# Reading a nanobody interface with a nucleotidyltransferase domain-containing protein

Target, from an Acidobacteriota bacterium: MPSPAPNGSSPSLAVKSNNQAAVERAVRGWARQVGDRHPEVRRIVWFGSRVHGIPAPGSDVDLCLVLAHSDKPFRERIGDYLPFGFPVGLDLFPYTLGELDRLRLEHPSWHRALTSGVDLMPLADDARG

Starting nanobody: QVQLVESGGGLVQAEGSLRLSCLVSGDISSDYLMGWYRQAPGKQREFVARIVPDWPINYADSVRGRFTISKDNSKKTLYLQMGSLQPEDTAVYYCRLKGFGSYWGQGTQVTVSS

Modelled complex:
Amino acid sequence: MPSPAPNGSSPSLAVKSNNQAAVERAVRGWARQVGDRHPEVRRIVWFGSRVHGIPAPGSDVDLCLVLAHSDKPFRERIGDYLPFGFPVGLDLFPYTLGELDRLRLEHPSWHRALTSGVDLMPLADDARG
Amino acid sequence: QVQLVESGGGLVQAEGSLRLSCLVSGDISSDYLMGWYRQAPGKQREFVARIVPDWPINYADSVRGRFTISKDNSKKTLYLQMGSLQPEDTAVYYCRLKGFGSYWGQGTQVTVSS
């Protein structure tokens, strides 16, 4: 009987199809590092097919980052949050709070998709409670 | 049920043009992310172009300036106008809609002969 994916393993280039647990560990590790390094990040939401649907083999990880502020245009923000050596493709959507407010009014279905997934950052109250 | 159906592929000579269409059927909002991807034989599926609400339209570098993505919300249709086609553009082209879930079409073959 094969063991669960090894704890603390290096990311695998061949993470595909049915290795969701390894992908989840990589995603949660990335989220912790981002939260530690980037105080402007208020929330990280994992959404898309790996959360809400049936992922195809090799499906990207879809992530919404909620930023308090940014002095960069949207496309230039992505490099600040990309991990080194991540095992699967990432789609990052780093929106500011103001941009998300606009999306909620003008593109409510996309806003709902971005914000209805799994929250990857613990709330400060939960961490203290 | 959401379905995406691509059409407009075919055989075309190098430097030719094609217009791909993707019809979205089902009860789904037109303000989700939509895009085109392609897969050549033996290669991984790759990004071509996408429309994200409130973003500038995004293209892969290999197609920038040659391809134009657009959509018509009243017709529930996404388009890819492909110009200056080269043999390396040969692939199955897939429409994608990303919202609460992720949906793919079955693809349409584009073959560019030299």

The site spans target helices, loops and strands. It offers aromatic rings (Phe74, Phe93, Tyr95, Trp110), acids (Asp62, Asp91, Glu106) and bases (Arg75, Arg102).

All structures and outcomes here come from computation, not measurement. Numbering runs sequentially along each chain, without an antibody scheme. Every change is made in the binder, starting from the best design so far, called the parent.

## CDR1 and the target's Ser109 and Trp110

Q: In design 1, is Tyr32→Asp expected to enhance or reduce affinity?

A: It is expected to reduce it greatly, so the parent stays. Binder Tyr32 lies against target Ser109 and Trp110, whereas the variant cannot be placed reliably. A short, charged side chain probably makes a poor substitute for a ring there.

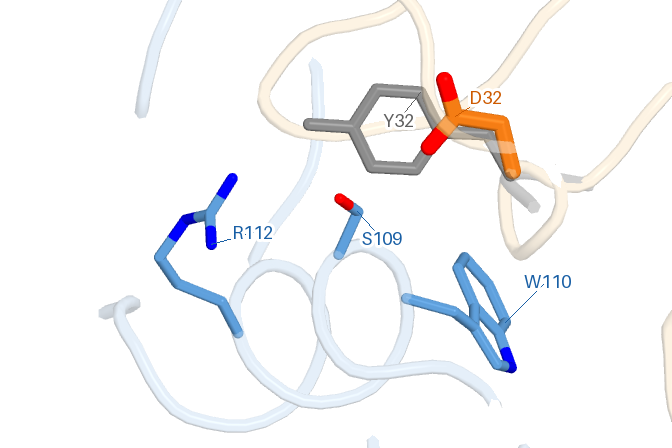
Tyr32→Asp, overlaid on the parent's pose near target Ser109 and Trp110, with the old side chain gray, the new one orange and target residues blue. Each close-up shows one of several predicted models, with close polar atoms joined by dashes; the text counts only contacts that most of the models share.

Q: Might design 2, Asp31→Tyr/Pro56→Tyr/Phe100→Leu, be expected to bind more poorly?

A: Yes, poorer binding is expected, and the parent stays. Binder Asp31 hydrogen-bonds to the backbone of target Ser109, Phe100 meets target His52, Ala113 and Ser116, and Pro56 has no stable partner. The variant's placement is uncertain, and no single change can be blamed.

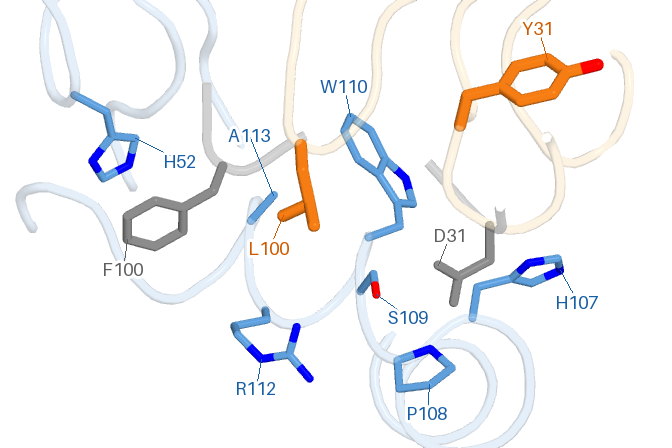
Asp31→Tyr and Phe100→Leu, with target His52, His107, Ser109 and Ala113.

## CDR2 and its neighbouring target residues

Q: Compared with the parent, does design 3, Asp54→Glu, have improved predicted binding?

A: Yes, predicted binding improves, and this becomes the parent. The CDR2 acid keeps its salt bridge to target Arg102 and stays near the like-charged Glu106. It trades a hydrogen bond to target His107 for packing against Arg102 and Leu103, which the extra methylene plausibly allows.

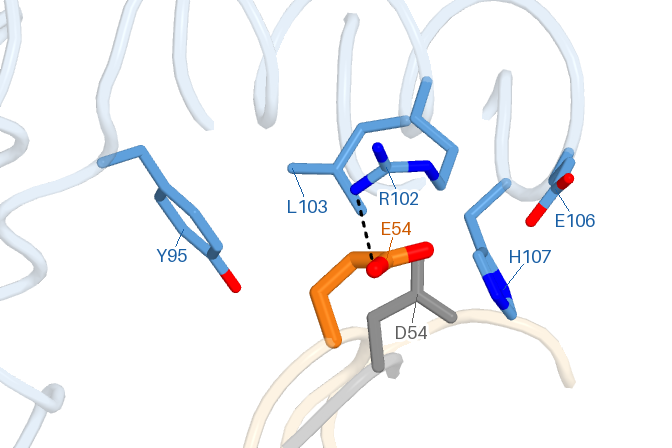
Asp54→Glu among target Arg102, Leu103, Glu106 and His107.

Q: Weaker or stronger in prediction: design 4, with Val52→His/Pro53→Ala/Pro56→Leu?

A: Much stronger in prediction, and all three changes carry forward. Where binder Val52 meets only target Phe93, histidine also reaches Phe74 and Tyr95, hydrogen-bonding to the latter. Leu56 covers Phe74 and Tyr95 too. Ala53 gives up proline's backbone hydrogen bond to Tyr95 and its packing against target His107 and Trp110.

Binder Trp55 shifts from Phe74 to target Glu99 and Arg102, Glu54 loses its salt bridge, and Asp31 gains a backbone hydrogen bond to Trp110. Fuller coverage of the aromatic patch may explain the gain, but the changes share the credit.

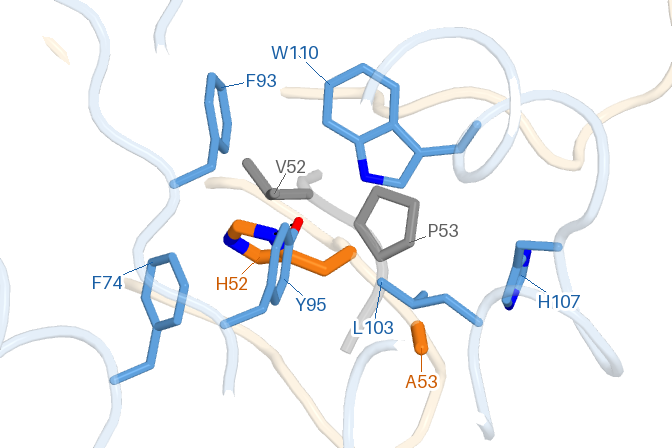
Val52→His and Pro53→Ala, with target Phe74, Phe93, Tyr95 and Trp110.

Q: In design 5, is Asn58→Asp expected to enhance or reduce affinity?

A: It is expected to do neither, so the parent stays. Binder Asn58 only grazes target Phe74 and Arg75. Aspartate rests against Arg75 without forming a salt bridge, while binder Lys98 loses its bridge to target Asp91. Nearby opposite charges do not guarantee a gain.

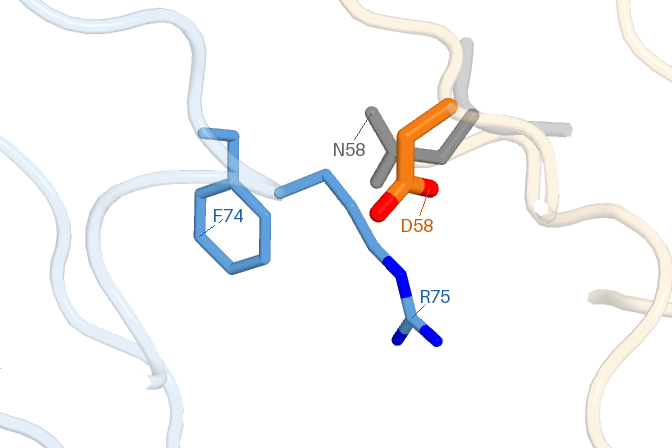
Asn58→Asp beside target Phe74 and Arg75.

Q: Might design 6, Ser29→Gly/Arg50→Leu/Leu56→Met, be expected to bind more poorly?

A: No; binding should be similar, and the parent stays. Gly29 drops a faint contact with target Ser109, and Leu50 forfeits the salt bridge to target Asp91. Met56 still covers target Phe74 and Tyr95 and adds Glu99. Either that bridge matters little or gains elsewhere offset its loss.

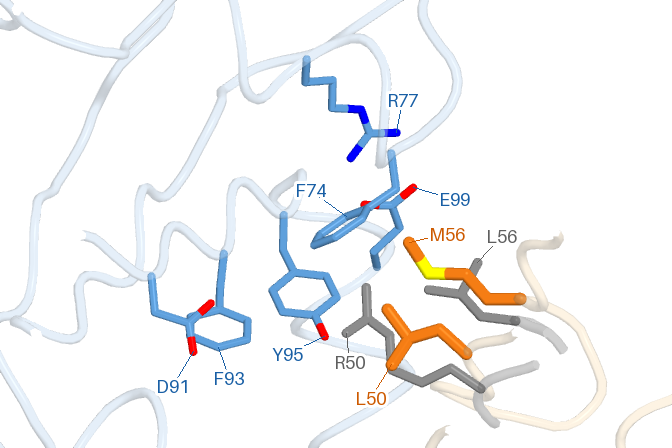
Leu56→Met and Arg50→Leu, with target Phe74, Asp91, Tyr95 and Glu99.

## CDR3 and the surface around target Ala113

Q: Compared with the parent, does design 7, Tyr32→Trp/Gly99→Val, have improved predicted binding?

A: No, predicted binding declines, and the parent stays. Trp32 keeps tyrosine's contacts with target Ser109 and Trp110 and adds Ala113, while Val99, like glycine, hardly reaches the target. Binder Lys98 loses its hold on target Asp91 and Phe93. Added bulk may disturb CDR3, though either change could be responsible.

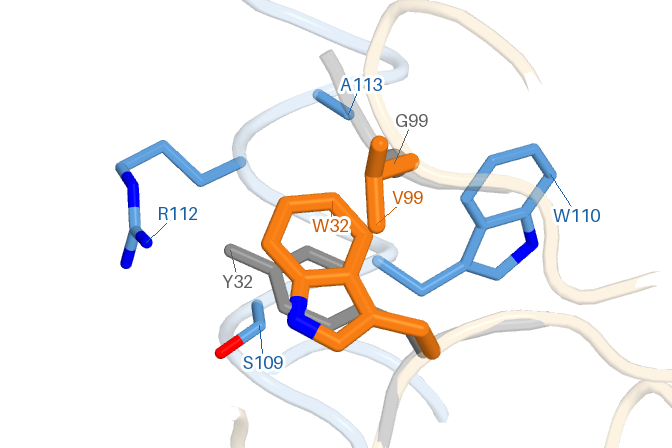
Tyr32→Trp and Gly99→Val near target Ser109, Trp110 and Ala113.

Q: Weaker or stronger in prediction: design 8, with Leu33→Phe/Ala53→Thr/Phe100→Leu?

A: Much weaker in prediction, so the parent stays. Binder Leu33 sits against target Phe93 and Trp110, Ala53 skims Leu103 and His107, and Phe100 meets His52, Arg112 and Ala113. No dependable binding arrangement emerges for the variant. Crowding at 33 or 53 is possible but unproven.

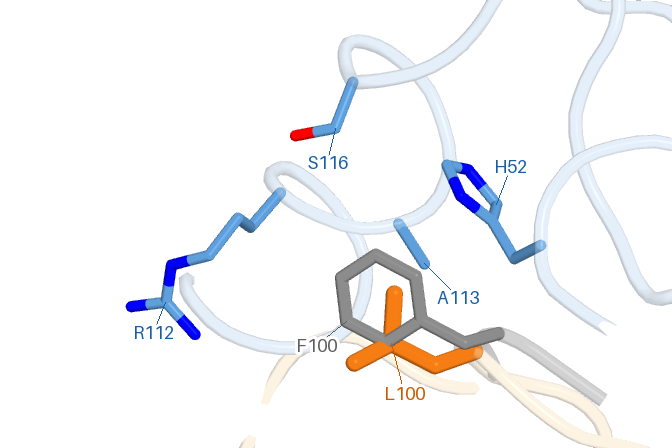
Phe100→Leu, overlaid on the parent's pose near target His52, Arg112 and Ala113.

Q: In design 9, is Leu56→Ala/Phe100→Ala expected to enhance or reduce affinity?

A: It is expected to reduce it, and the parent stays. Ala56 keeps target Phe74 but loses Tyr95. Ala100 loses the backbone hydrogen bond to target Ser49 and retains only glancing contacts. Both changes remove nonpolar surface, a likely cause of the decline.

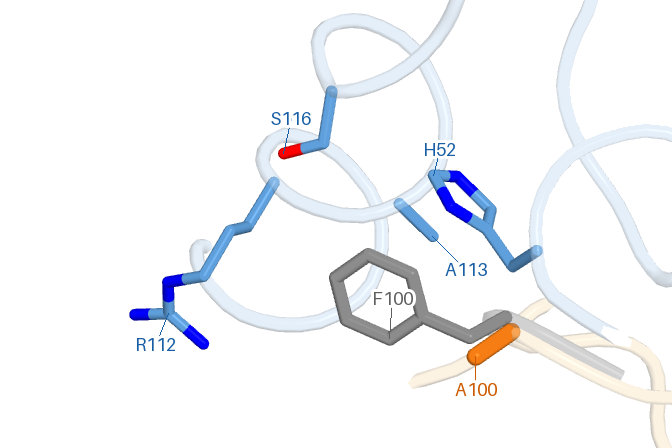
Phe100→Ala near target His52, Arg112 and Ala113.

Q: Might design 10, Tyr59→Lys/Phe100→Leu, be expected to bind more poorly?

A: No; it should bind better, and it becomes the parent. Binder position 59 only brushes target Arg75, before and after. Leu100 keeps target His52 and Ala113 but gives up Arg112 and the Ser49 hydrogen bond. Binder Tyr32 gains Ala113, while Arg96 loses its bridge to target Asp91.

These contacts do not clearly explain the gain. Leu100 also appears in designs 2 and 8, so its companion changes evidently matter.

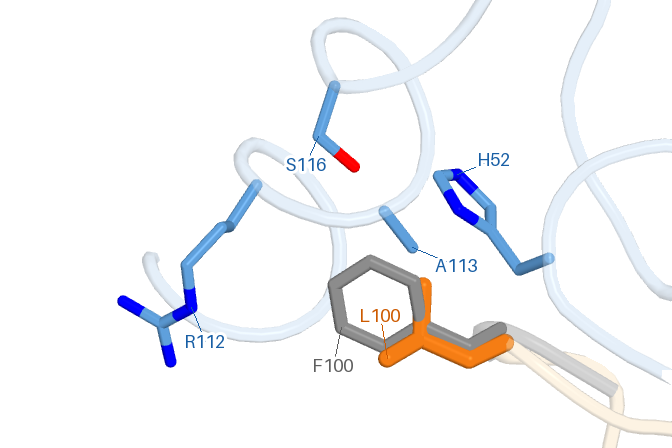
Phe100→Leu near target His52, Arg112 and Ala113.

## The target's Glu99 to Glu106 stretch

Q: Compared with the parent, does design 11, Trp55→Leu/Leu100→His, have improved predicted binding?

A: No, predicted binding declines sharply, and the parent stays. Binder Trp55 lies along target Glu99, Arg102 and Leu103 and hydrogen-bonds to Glu106. Leucine lacks its broad ring and its donor, while histidine brings polarity to the spot beside target Ala113. Either could hurt; the variant's position is unresolved.

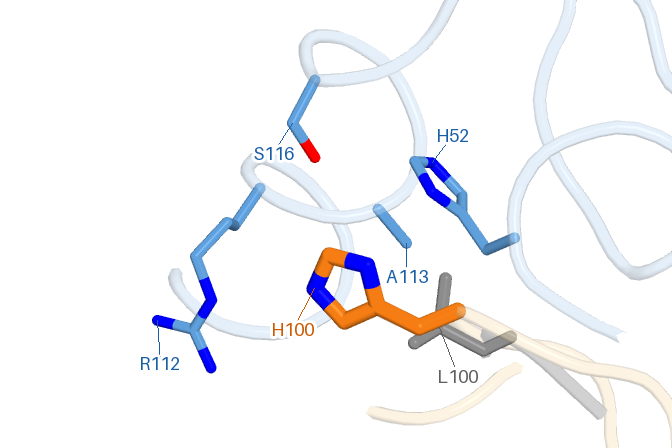
Leu100→His near target His52 and Ala113.

Q: Weaker or stronger in prediction: design 12, with Ala53→Tyr/Trp55→Leu?

A: Much weaker in prediction, so the parent stays. Again the model finds no trustworthy placement. Removing Trp55 is common to both setbacks, which suggests it matters, although tyrosine could also crowd target Leu103 and His107, where Ala53 makes only light contact.

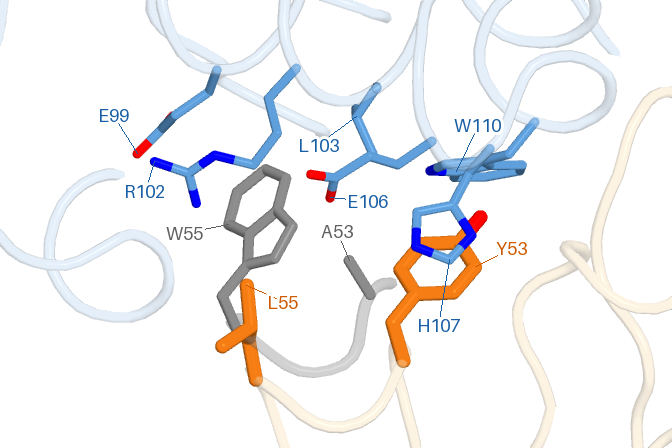
Ala53→Tyr and Trp55→Leu, with target Arg102, Leu103, Glu106 and His107.

## Where CDR1 meets the target helix

Q: In design 13, is Tyr32→Glu/Arg96→Phe expected to enhance or reduce affinity?

A: It is expected to reduce it greatly, and the parent stays. Glu32 keeps target Ser109 but loses Trp110 and Ala113, and binder Asp31 loses its hydrogen bonds to target His107 and Trp110. Phe96 drops only a marginal contact with target Asp60, making position 32 the likelier cause.

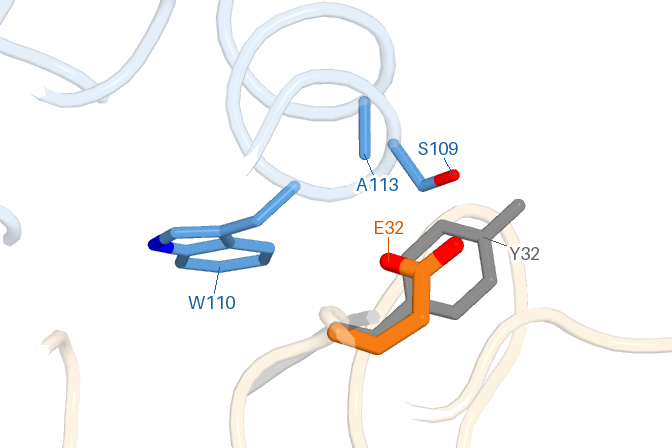
Tyr32→Glu beside target Ser109, Trp110 and Ala113.

Q: Might design 14, Tyr32→Trp alone, be expected to bind more poorly?

A: Yes, much poorer binding is expected, so the parent stays. Unlike in design 7, tryptophan retains only target Ser109, and the same Asp31 hydrogen bonds disappear. Aromatic character alone seems insufficient: tyrosine's size and shape probably help seat CDR1.

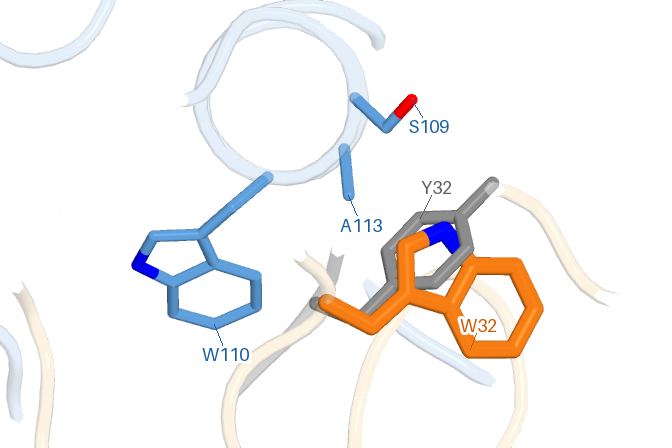
Tyr32→Trp beside target Ser109, Trp110 and Ala113.

Q: Compared with the parent, does design 15, Tyr32→Lys/Lys59→Leu, have improved predicted binding?

A: No, predicted binding falls steeply, and the parent stays. The variant cannot be positioned with confidence. Binder Lys59 scarcely meets target Arg75, so losing tyrosine's fit against target Trp110 and Ala113 is the more plausible cause, though it is not isolated here.

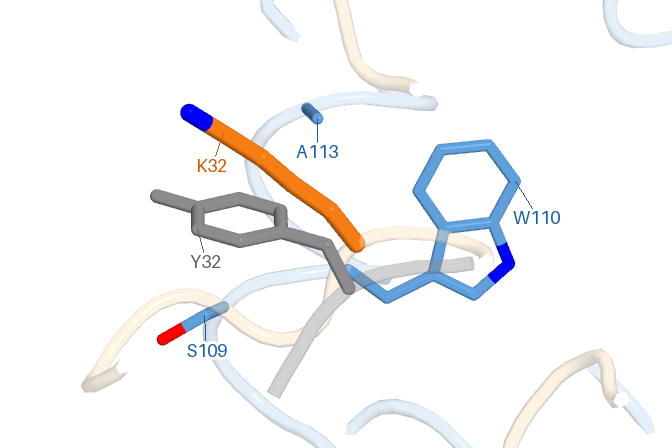
Tyr32→Lys, overlaid on the parent's pose near target Ser109, Trp110 and Ala113.

## What the target favors

Design 10 is the overall best, with a confidently modelled interface and much better predicted binding than the start. It carries Val52→His/Pro53→Ala/Asp54→Glu/Pro56→Leu/Tyr59→Lys/Phe100→Leu.

Final nanobody: QVQLVESGGGLVQAEGSLRLSCLVSGDISSDYLMGWYRQAPGKQREFVARIHAEWLINKADSVRGRFTISKDNSKKTLYLQMGSLQPEDTAVYYCRLKGLGSYWGQGTQVTVSS

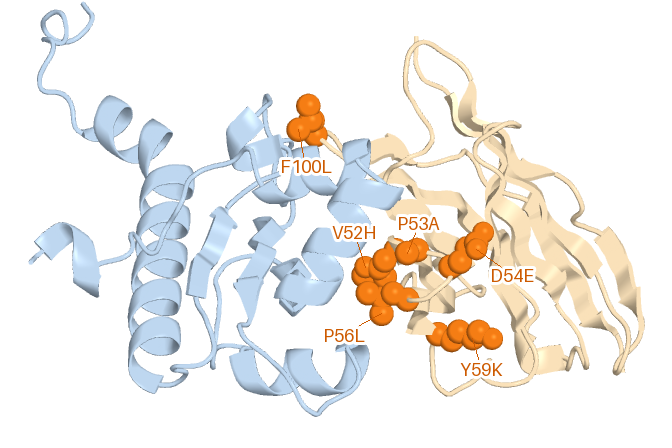
The final complex, target pale blue and binder pale orange, with side chains that differ from the start as orange spheres.

The predictions favor tyrosine at binder position 32, with Leu33 beside it against target Trp110 and Asp31 supplying hydrogen bonds. In CDR2, they favor a hydrogen-bonding ring at 52 and leucine or methionine at 56 over target Phe74 and Tyr95. Glutamate is preferred to aspartate at 54, and tryptophan at 55 spans target Glu99 to Glu106.

In CDR3, Lys98 pairs with target Asp62 and Asp91, though it is never varied. Position 100 appears to suit a substantial nonpolar side chain against target His52 and Ala113.

The predictions argue against charge or a larger ring at binder position 32. More tentatively, since these changes come only in combinations, they disfavor replacing Trp55, enlarging Leu33 or Ala53, and trimming 56 and 100 to alanine.